The target is a protein from a gene transfer agent of Rhodobacterales, a virus-like particle that carries DNA between bacteria. The site is a stretch of strands and adjoining loops, where greasy side chains lie among charged ones. The binder is a nanobody with three binding loops, CDR1 to CDR3, on a supporting framework. Every structure and binding effect here is computed rather than measured, and may be mistaken.

Target sequence: MSASAALQIALIAHLKADPAVSGHLGERIFDNAPVGASYPYLTLGPAQEIDDSADCVDGSECFQQIDIWTQEGGSQLSAKTICGAVRQSIRYSDLELADPYALVLVDVTSWSVIGDPDEKVAHGIVTVRALVDGL

Starting nanobody: DVQLVESGGGLVQPGGSLRLSCAASESIAGIVFIAWYRQGPGEQRELVAVITSSGTPIYADSVKGRFTISRDNAKNMVYLLMSNLRPEDTAVYYCNRRRRPPWGQGTQVTVSS

Computed backbone of the complex, before any changes:
Amino acid sequence: MSASAALQIALIAHLKADPAVSGHLGERIFDNAPVGASYPYLTLGPAQEIDDSADCVDGSECFQQIDIWTQEGGSQLSAKTICGAVRQSIRYSDLELADPYALVLVDVTSWSVIGDPDEKVAHGIVTVRALVDGL
Amino acid sequence: DVQLVESGGGLVQPGGSLRLSCAASESIAGIVFIAWYRQGPGEQRELVAVITSSGTPIYADSVKGRFTISRDNAKNMVYLLMSNLRPEDTAVYYCNRRRRPPWGQGTQVTVSS
Repeated sequence: MSASAALQIALIAHLKADPAVSGHLGERIFDNAPVGASYPYLTLGPAQEIDDSADCVDGSECFQQIDIWTQEGGSQLSAKTICGAVRQSIRYSDLELADPYALVLVDVTSWSVIGDPDEKVAHGIVTVRALVDGL
Repeated sequence: DVQLVESGGGLVQPGGSLRLSCAASESIAGIVFIAWYRQGPGEQRELVAVITSSGTPIYADSVKGRFTISRDNAKNMVYLLMSNLRPEDTAVYYCNRRRRPPWGQGTQVTVSS
């Protein structure tokens, strides 16, 4: 299991357990959204792992994109609200990672909202950074 | 595993400064992350700052602009220079490679008028 995989599992579990997030999204927090998922929902986007190891000691800087999808006839307010809640939930939280990985730090480095003109959908993009120590 | 021992805490007035030290039992040159955490009364332990092996510092929002983390691999030391201290910075400060046991004894910082 990679540091990015451990982070993904921990992020989904954390977000589902936080009432500040699940109050907006219910159980619609997905690794990969099912066909016909109801708005609003959250999916995980691209991940990047940068190995900062020296010699054989493992340490990684992991980036995980989180995608938030809302549909309000073109409005972005819901997406902005949910991105804010997600950011608040994740930054500096105590994520529990599967062995051998241990969290050093988790933060949100950026977020933004863009529109999808074809479906009047708003797309929130939250970028998570985690520093992960792995034996 | 390397042992990390915290020191340099004390009682200071608001607006004051302190420098905390984290002494390692062996070389830290190969250690990718070393971090300071703190735990206030009745609170959970929280991140303060991280220093990477390349020397890049990362700070919690609450301390950004006031605290400086640094690393001296030749001396096997990590430092936390705390400036413009506030009562809410009162905590036991710990250095660690990760946000998990084992923890050192920590060093108490008390900011009080």

Residues are numbered sequentially along each chain, not by an antibody scheme. Every edit is made to the nanobody, and each mutant is built from the running best and compared with it.

Does Val50 to Leu, in CDR2, bring stronger binding than the starting design has? Prediction: no, binding weakens greatly. Val50 rests against the target's Val104, Leu105 and Leu131, while the mutant cannot be placed reliably on the target. Leucine is just as greasy but longer and differently branched, which suggests a snug fit here. Valine stays.

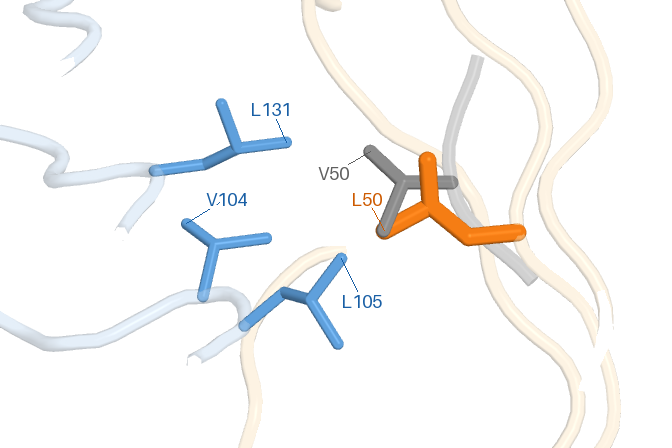
Val50 to Leu beside the target's Val104, Leu105 and Leu131, with the old side chain gray, the new one orange and target residues blue. Each close-up shows one of several predicted models, with close polar atoms joined by dashes; the discussion ignores those that don't recur across predictions.

Do Phe33 to Ser in CDR1 and Ile58 to Arg in CDR2 loosen the binder's hold? Prediction: yes, the hold is much reduced. Phe33 spreads over the target's Gly59, Ser60, Val104, Leu131 and Val132, and Ile58 also leans on that leucine. No dependable binding arrangement emerges for the mutant. Trading greasy side chains for polar ones probably costs packing, though the blame cannot be divided. Neither edit is kept.

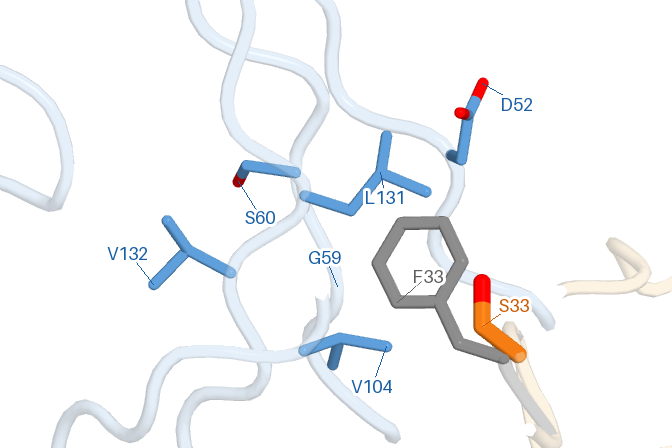
Phe33 to Ser, with the mutant laid onto the earlier design's pose, near the target's Gly59, Ser60, Val104, Leu131 and Val132.

Does the binder bind better with Gly55 to Leu and Ile58 to Phe, both in CDR2? Prediction: no, worse. Gly55 has no lasting contact with the target, Ile58 lies against the target's Leu131, and the mutant's position is uncertain. Replacing glycine may strain the loop, or the new ring may fit poorly. Both edits are dropped.

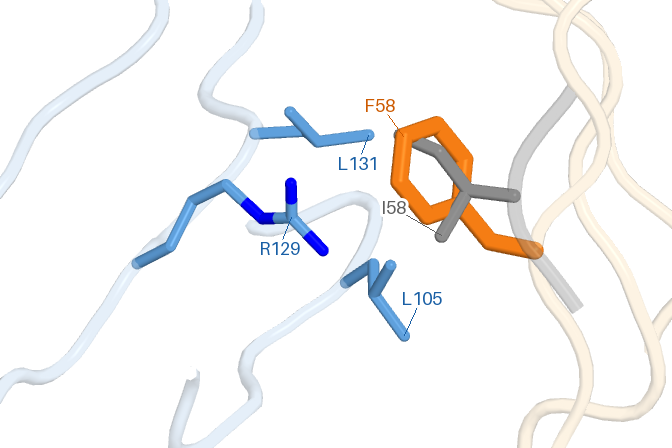
Ile58 to Phe beside the target's Leu105, Arg129 and Leu131.

Do Phe33 to Tyr in CDR1 and Arg97 to Tyr in CDR3 strengthen binding? Prediction: no, it becomes far weaker. The first edit adds a hydroxyl to a ring in largely greasy surroundings. The second removes the positive charge that forms a salt bridge with the target's Asp133. Either could explain why the model finds no convincing fit, and the starting design remains the running best.

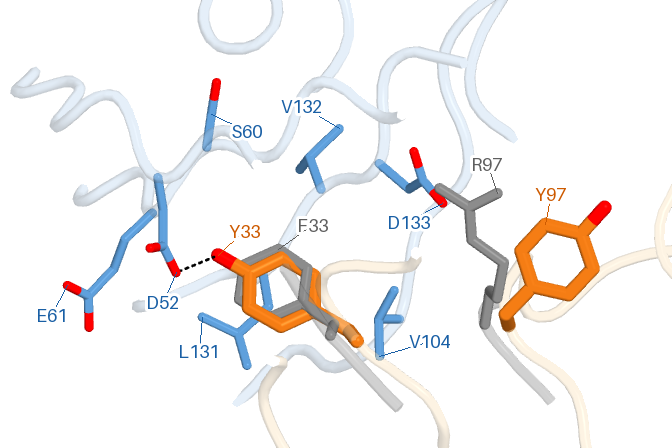
Phe33 to Tyr and Arg97 to Tyr, with target residues including Val104, Leu131, Val132 and Asp133.

Do Val32 to Ser in CDR1 and Ile58 to Tyr in CDR2 reduce the hold on the target? Prediction: no, the hold becomes firmer. Val32 simply rests on the target's Ser53 and Gly59, whereas serine hydrogen bonds to the target's Asp58 and the backbone of its Gly59. The tyrosine keeps isoleucine's contact with the target's Leu131 and also reaches its Arg129.

A small hydroxyl plausibly suits the acidic loop, and a broad ring can lie along an arginine, but neither edit is tested alone. This mutant becomes the running best.

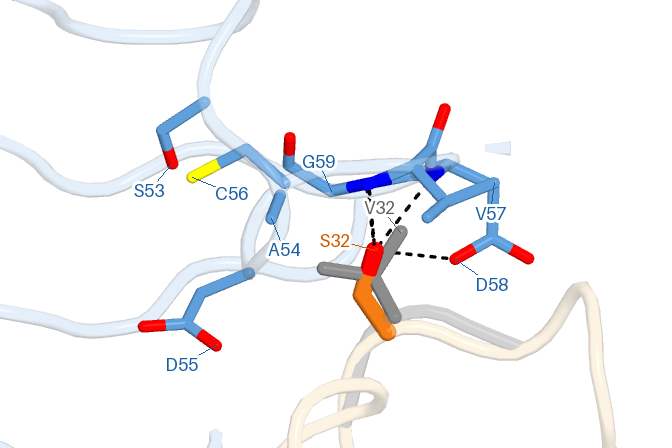
Val32 to Ser beside the target's Ser53, Asp58 and Gly59.

Is binding better with Pro101 to Ser, in CDR3? Prediction: no, much worse. Neither residue makes steady contact with the target, yet the interface frays elsewhere. The binder's Tyr37 and Arg99 lose hydrogen bonds to the backbone of the target's Val104 and Tyr92, respectively, and the binder's Val50 comes off the target's Leu105. Proline restricts the backbone, so it may help shape this version of the loop. The edit is set aside.

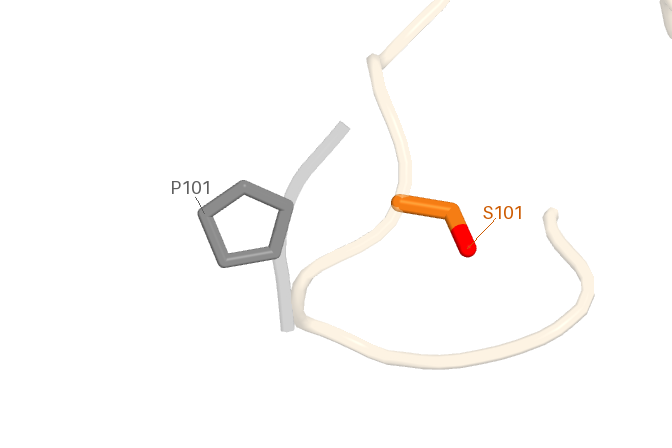
Pro101 to Ser, with no target residue close enough to be drawn.

Do Tyr58 to Leu in CDR2 and Arg99 to Asn in CDR3 give stronger binding? Prediction: no, binding falls sharply. Tyr58 covers the target's Arg129 and Leu131. Arg99 forms a salt bridge with the target's Asp94 and hydrogen bonds to the backbone at its Tyr92 and Leu103. The mutant has no trustworthy placement, and the loss of the ring, the charge or both may be responsible. The running best stands.

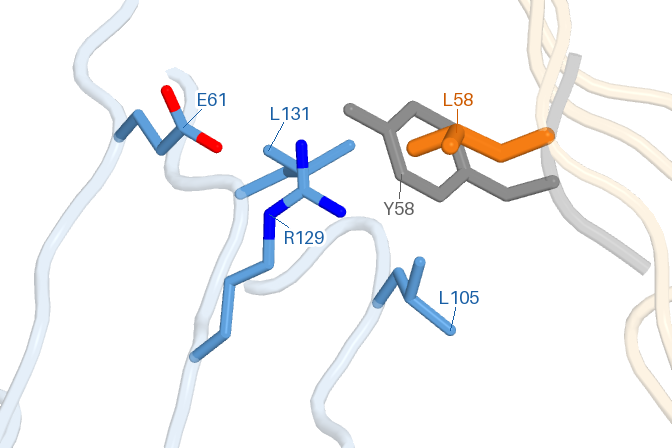
Tyr58 to Leu beside the target's Glu61, Leu105, Arg129 and Leu131.

Does Phe33 to Gly, in CDR1, weaken the binder's grip? Prediction: yes, severely. Where the ring covers a broad patch, glycine only grazes the target's Val104, and the nanobody shifts. Its Tyr58 picks up the target's Tyr92, but its Ser32 and Tyr37 lose hydrogen bonds to the target backbone, and its Leu47 leaves the target's Leu105. As a lone edit, this is good evidence that the ring anchors the modelled interface. Phe33 stays.

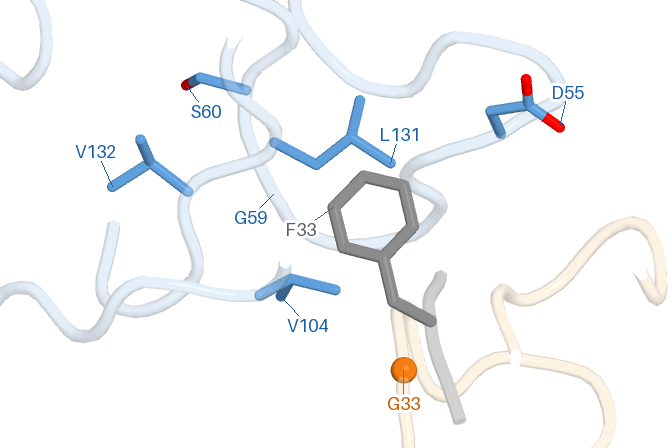
Phe33 to Gly, with target residues including Gly59, Ser60, Val104, Leu131 and Val132.

Does the binder do better with Ser32 to Ile in CDR1 and Tyr58 to Phe in CDR2? Prediction: no, it binds far worse. Isoleucine has no hydroxyl to offer the target's Asp58 and Gly59, and phenylalanine strips the hydroxyl from the ring lying on its Arg129 and Leu131. The model cannot settle where this mutant sits. Polar groups may matter at one or both positions, and both edits are discarded.

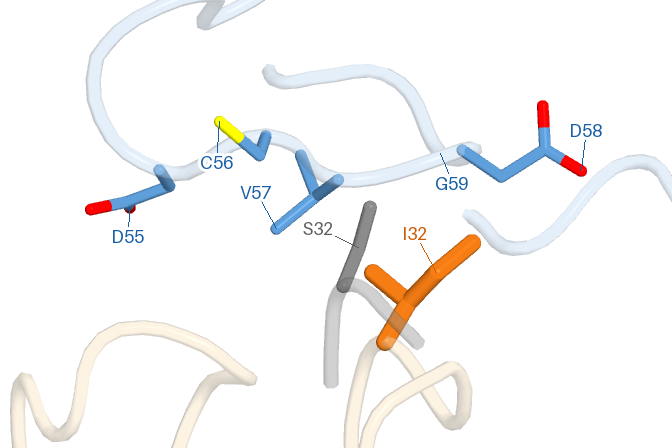
Ser32 to Ile beside the target's Asp55, Cys56, Val57, Asp58 and Gly59.

Does Arg98 to Thr, in CDR3, bring stronger binding than the running best? Prediction: yes, stronger binding results. Threonine gives up a salt bridge with the target's Asp133, but still lies against that residue and the target's Ala102, and adds contact with its Val104. Next door, the binder's Arg99 settles onto the target's Leu103 while losing its hydrogen bond to the target's Tyr92. The binder's Arg100 gains one to the backbone of the target's Leu97.

A compact side chain may let the loop seat better, and the binder's Arg97 is still there to balance the acid. The edit carries forward.

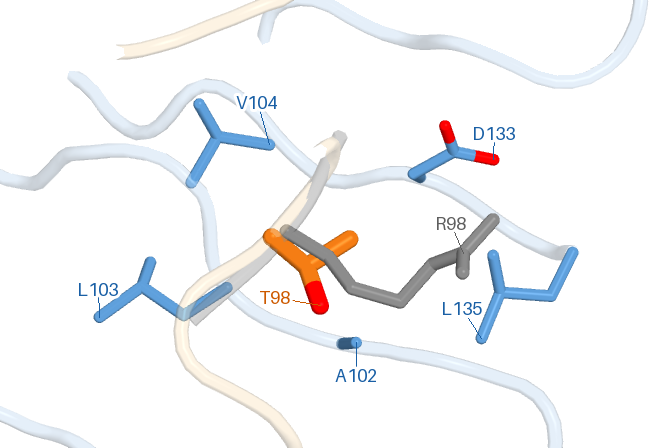
Arg98 to Thr beside the target's Ala102, Leu103, Val104, Asp133 and Leu135.

Do Thr98 to Asn and Pro101 to Ser, both in CDR3, lessen the hold? Prediction: no, it tightens. Asparagine loses threonine's contact with the target's Val104, but stays against its Ala102 and Asp133 and hydrogen bonds to the latter. Ser101 just brushes the target's Leu135, and the binder's Arg100 loses its bond to the target's Leu97.

The serine edit that was so costly earlier is now part of an improvement, so its effect may depend on residue 98. The asparagine's hydrogen bond is a plausible help, but cannot be credited separately. Both edits join the running best.

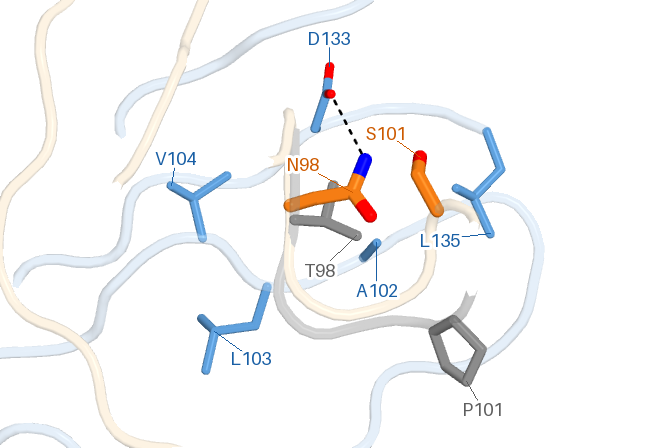
Thr98 to Asn and Pro101 to Ser, with the target's Ala102, Val104, Asp133 and Leu135.

Does Ile31 to Val, in CDR1, make for better binding? Prediction: no, about the same. Isoleucine has no consistent contact, and the smaller valine only skims the target's Cys56. The binder's Arg100 regains its hydrogen bond to the target's Leu97, with no evident benefit. The position seems peripheral, and Ile31 stays.

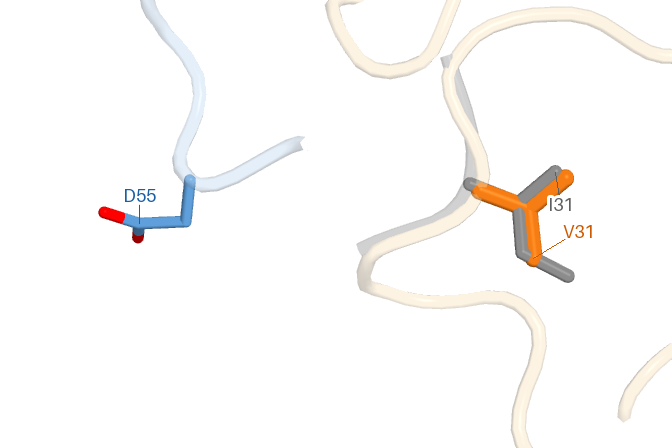
Ile31 to Val near the target's Asp55.

Does Gly30 to His, in CDR1, strengthen binding? Prediction: no, it roughly matches the running best. Glycine has only a glancing contact with the target's Asp55, and histidine extends that light touch to its Cys56 and Val57. There appears to be room for the ring but little to gain, so the edit is not kept.

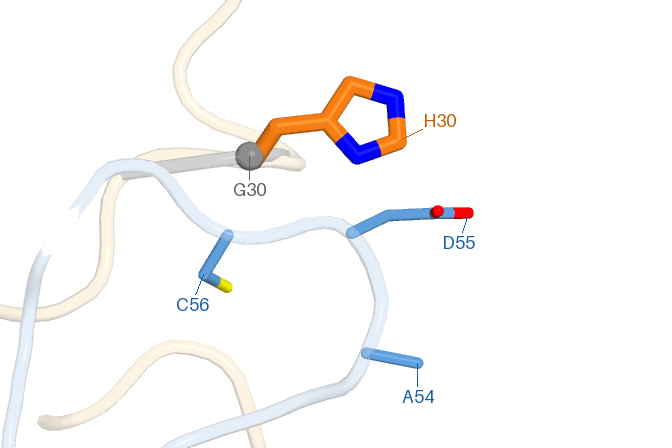
Gly30 to His beside the target's Ala54, Asp55 and Cys56.

Does Asn98 to Met, in CDR3, reduce the binder's hold? Prediction: yes, by a large margin. Methionine still touches the target's Asp133, but loses the hydrogen bond to it and the contact with the target's Ala102. The binder's Arg97 loses its salt bridge, its Tyr37 loses the bond to the target's Val104, and its Arg99 no longer rests on the target's Asp94. Renewed bonding between the binder's Ser32 and the target's Asp58 does not compensate. A long, nonpolar side chain seems ill suited here, and Asn98 stays.

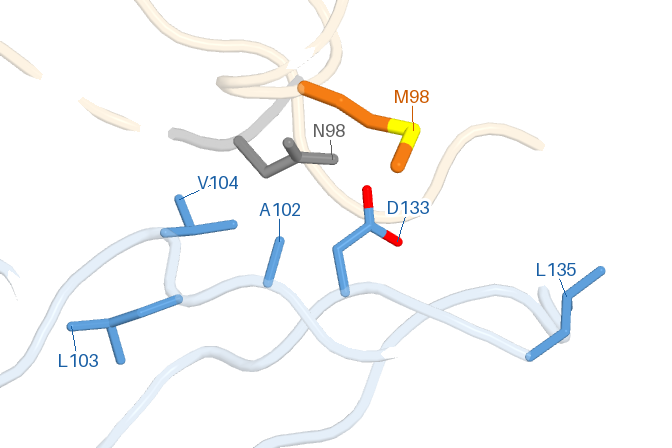
Asn98 to Met beside the target's Ala102, Leu103, Val104, Asp133 and Leu135.

Is the target bound better with Thr52 to Ile in CDR2 and Asn98 to Asp in CDR3? Prediction: no, far worse. Threonine scarcely meets the target's Asp52, and isoleucine adds only a faint contact with its Leu131. Aspartate packs much as asparagine does, but replaces the hydrogen bond to the target's Asp133 with a negative charge right beside it. Repulsion is the likely culprit, though the isoleucine may contribute. Neither edit is kept.

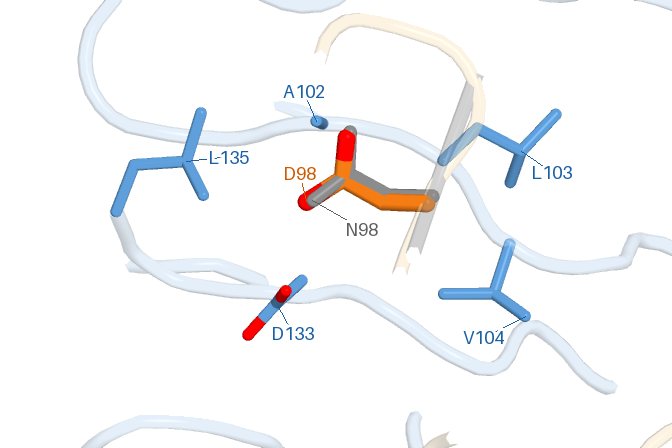
Asn98 to Asp beside the target's Ala102, Leu103, Val104, Asp133 and Leu135.

The best design overall carries Val32 to Ser, Ile58 to Tyr, Arg98 to Asn and Pro101 to Ser. It is predicted to bind far better than the starting nanobody, and its interface is modelled with confidence.

Final nanobody: DVQLVESGGGLVQPGGSLRLSCAASESIAGISFIAWYRQGPGEQRELVAVITSSGTPYYADSVKGRFTISRDNAKNMVYLLMSNLRPEDTAVYYCNRNRRSPWGQGTQVTVSS

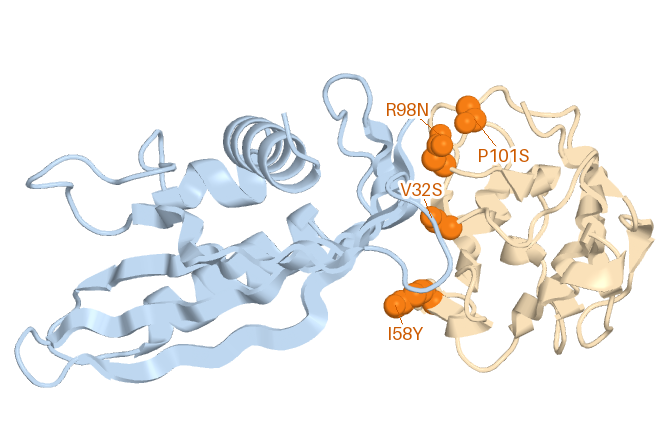
The whole final complex, with the target pale blue, the binder pale orange and the side chains that differ from the start as orange spheres.

The predictions favor a binder that covers the target's Val104, Leu105 and Leu131 with well-fitted greasy side chains: a phenylalanine ring at 33 and a compact valine at 50, supported by the framework's Leu47. Around that core they favor polar partners. In the final model, the binder's Ser32 and Tyr37 hydrogen bond to the target backbone. Its Tyr58 lies on the target's Leu105, Arg129 and Leu131 and bonds to the target's Glu61, while its Asp61 pairs with the target's Arg91.

In CDR3, the favored pattern is positive charge at Arg97 for the target's Asp133, and at Arg99 and Arg100 for the target's Asp94. Between them, position 98 does best with a small, neutral, polar side chain. The changes to avoid are removing the ring at 33, enlarging 50 to leucine, and putting methionine or, probably, an acid at 98. Serine at 101 is favored only in company with Asn98, and the edits tried at 30 and 31 make little predicted difference.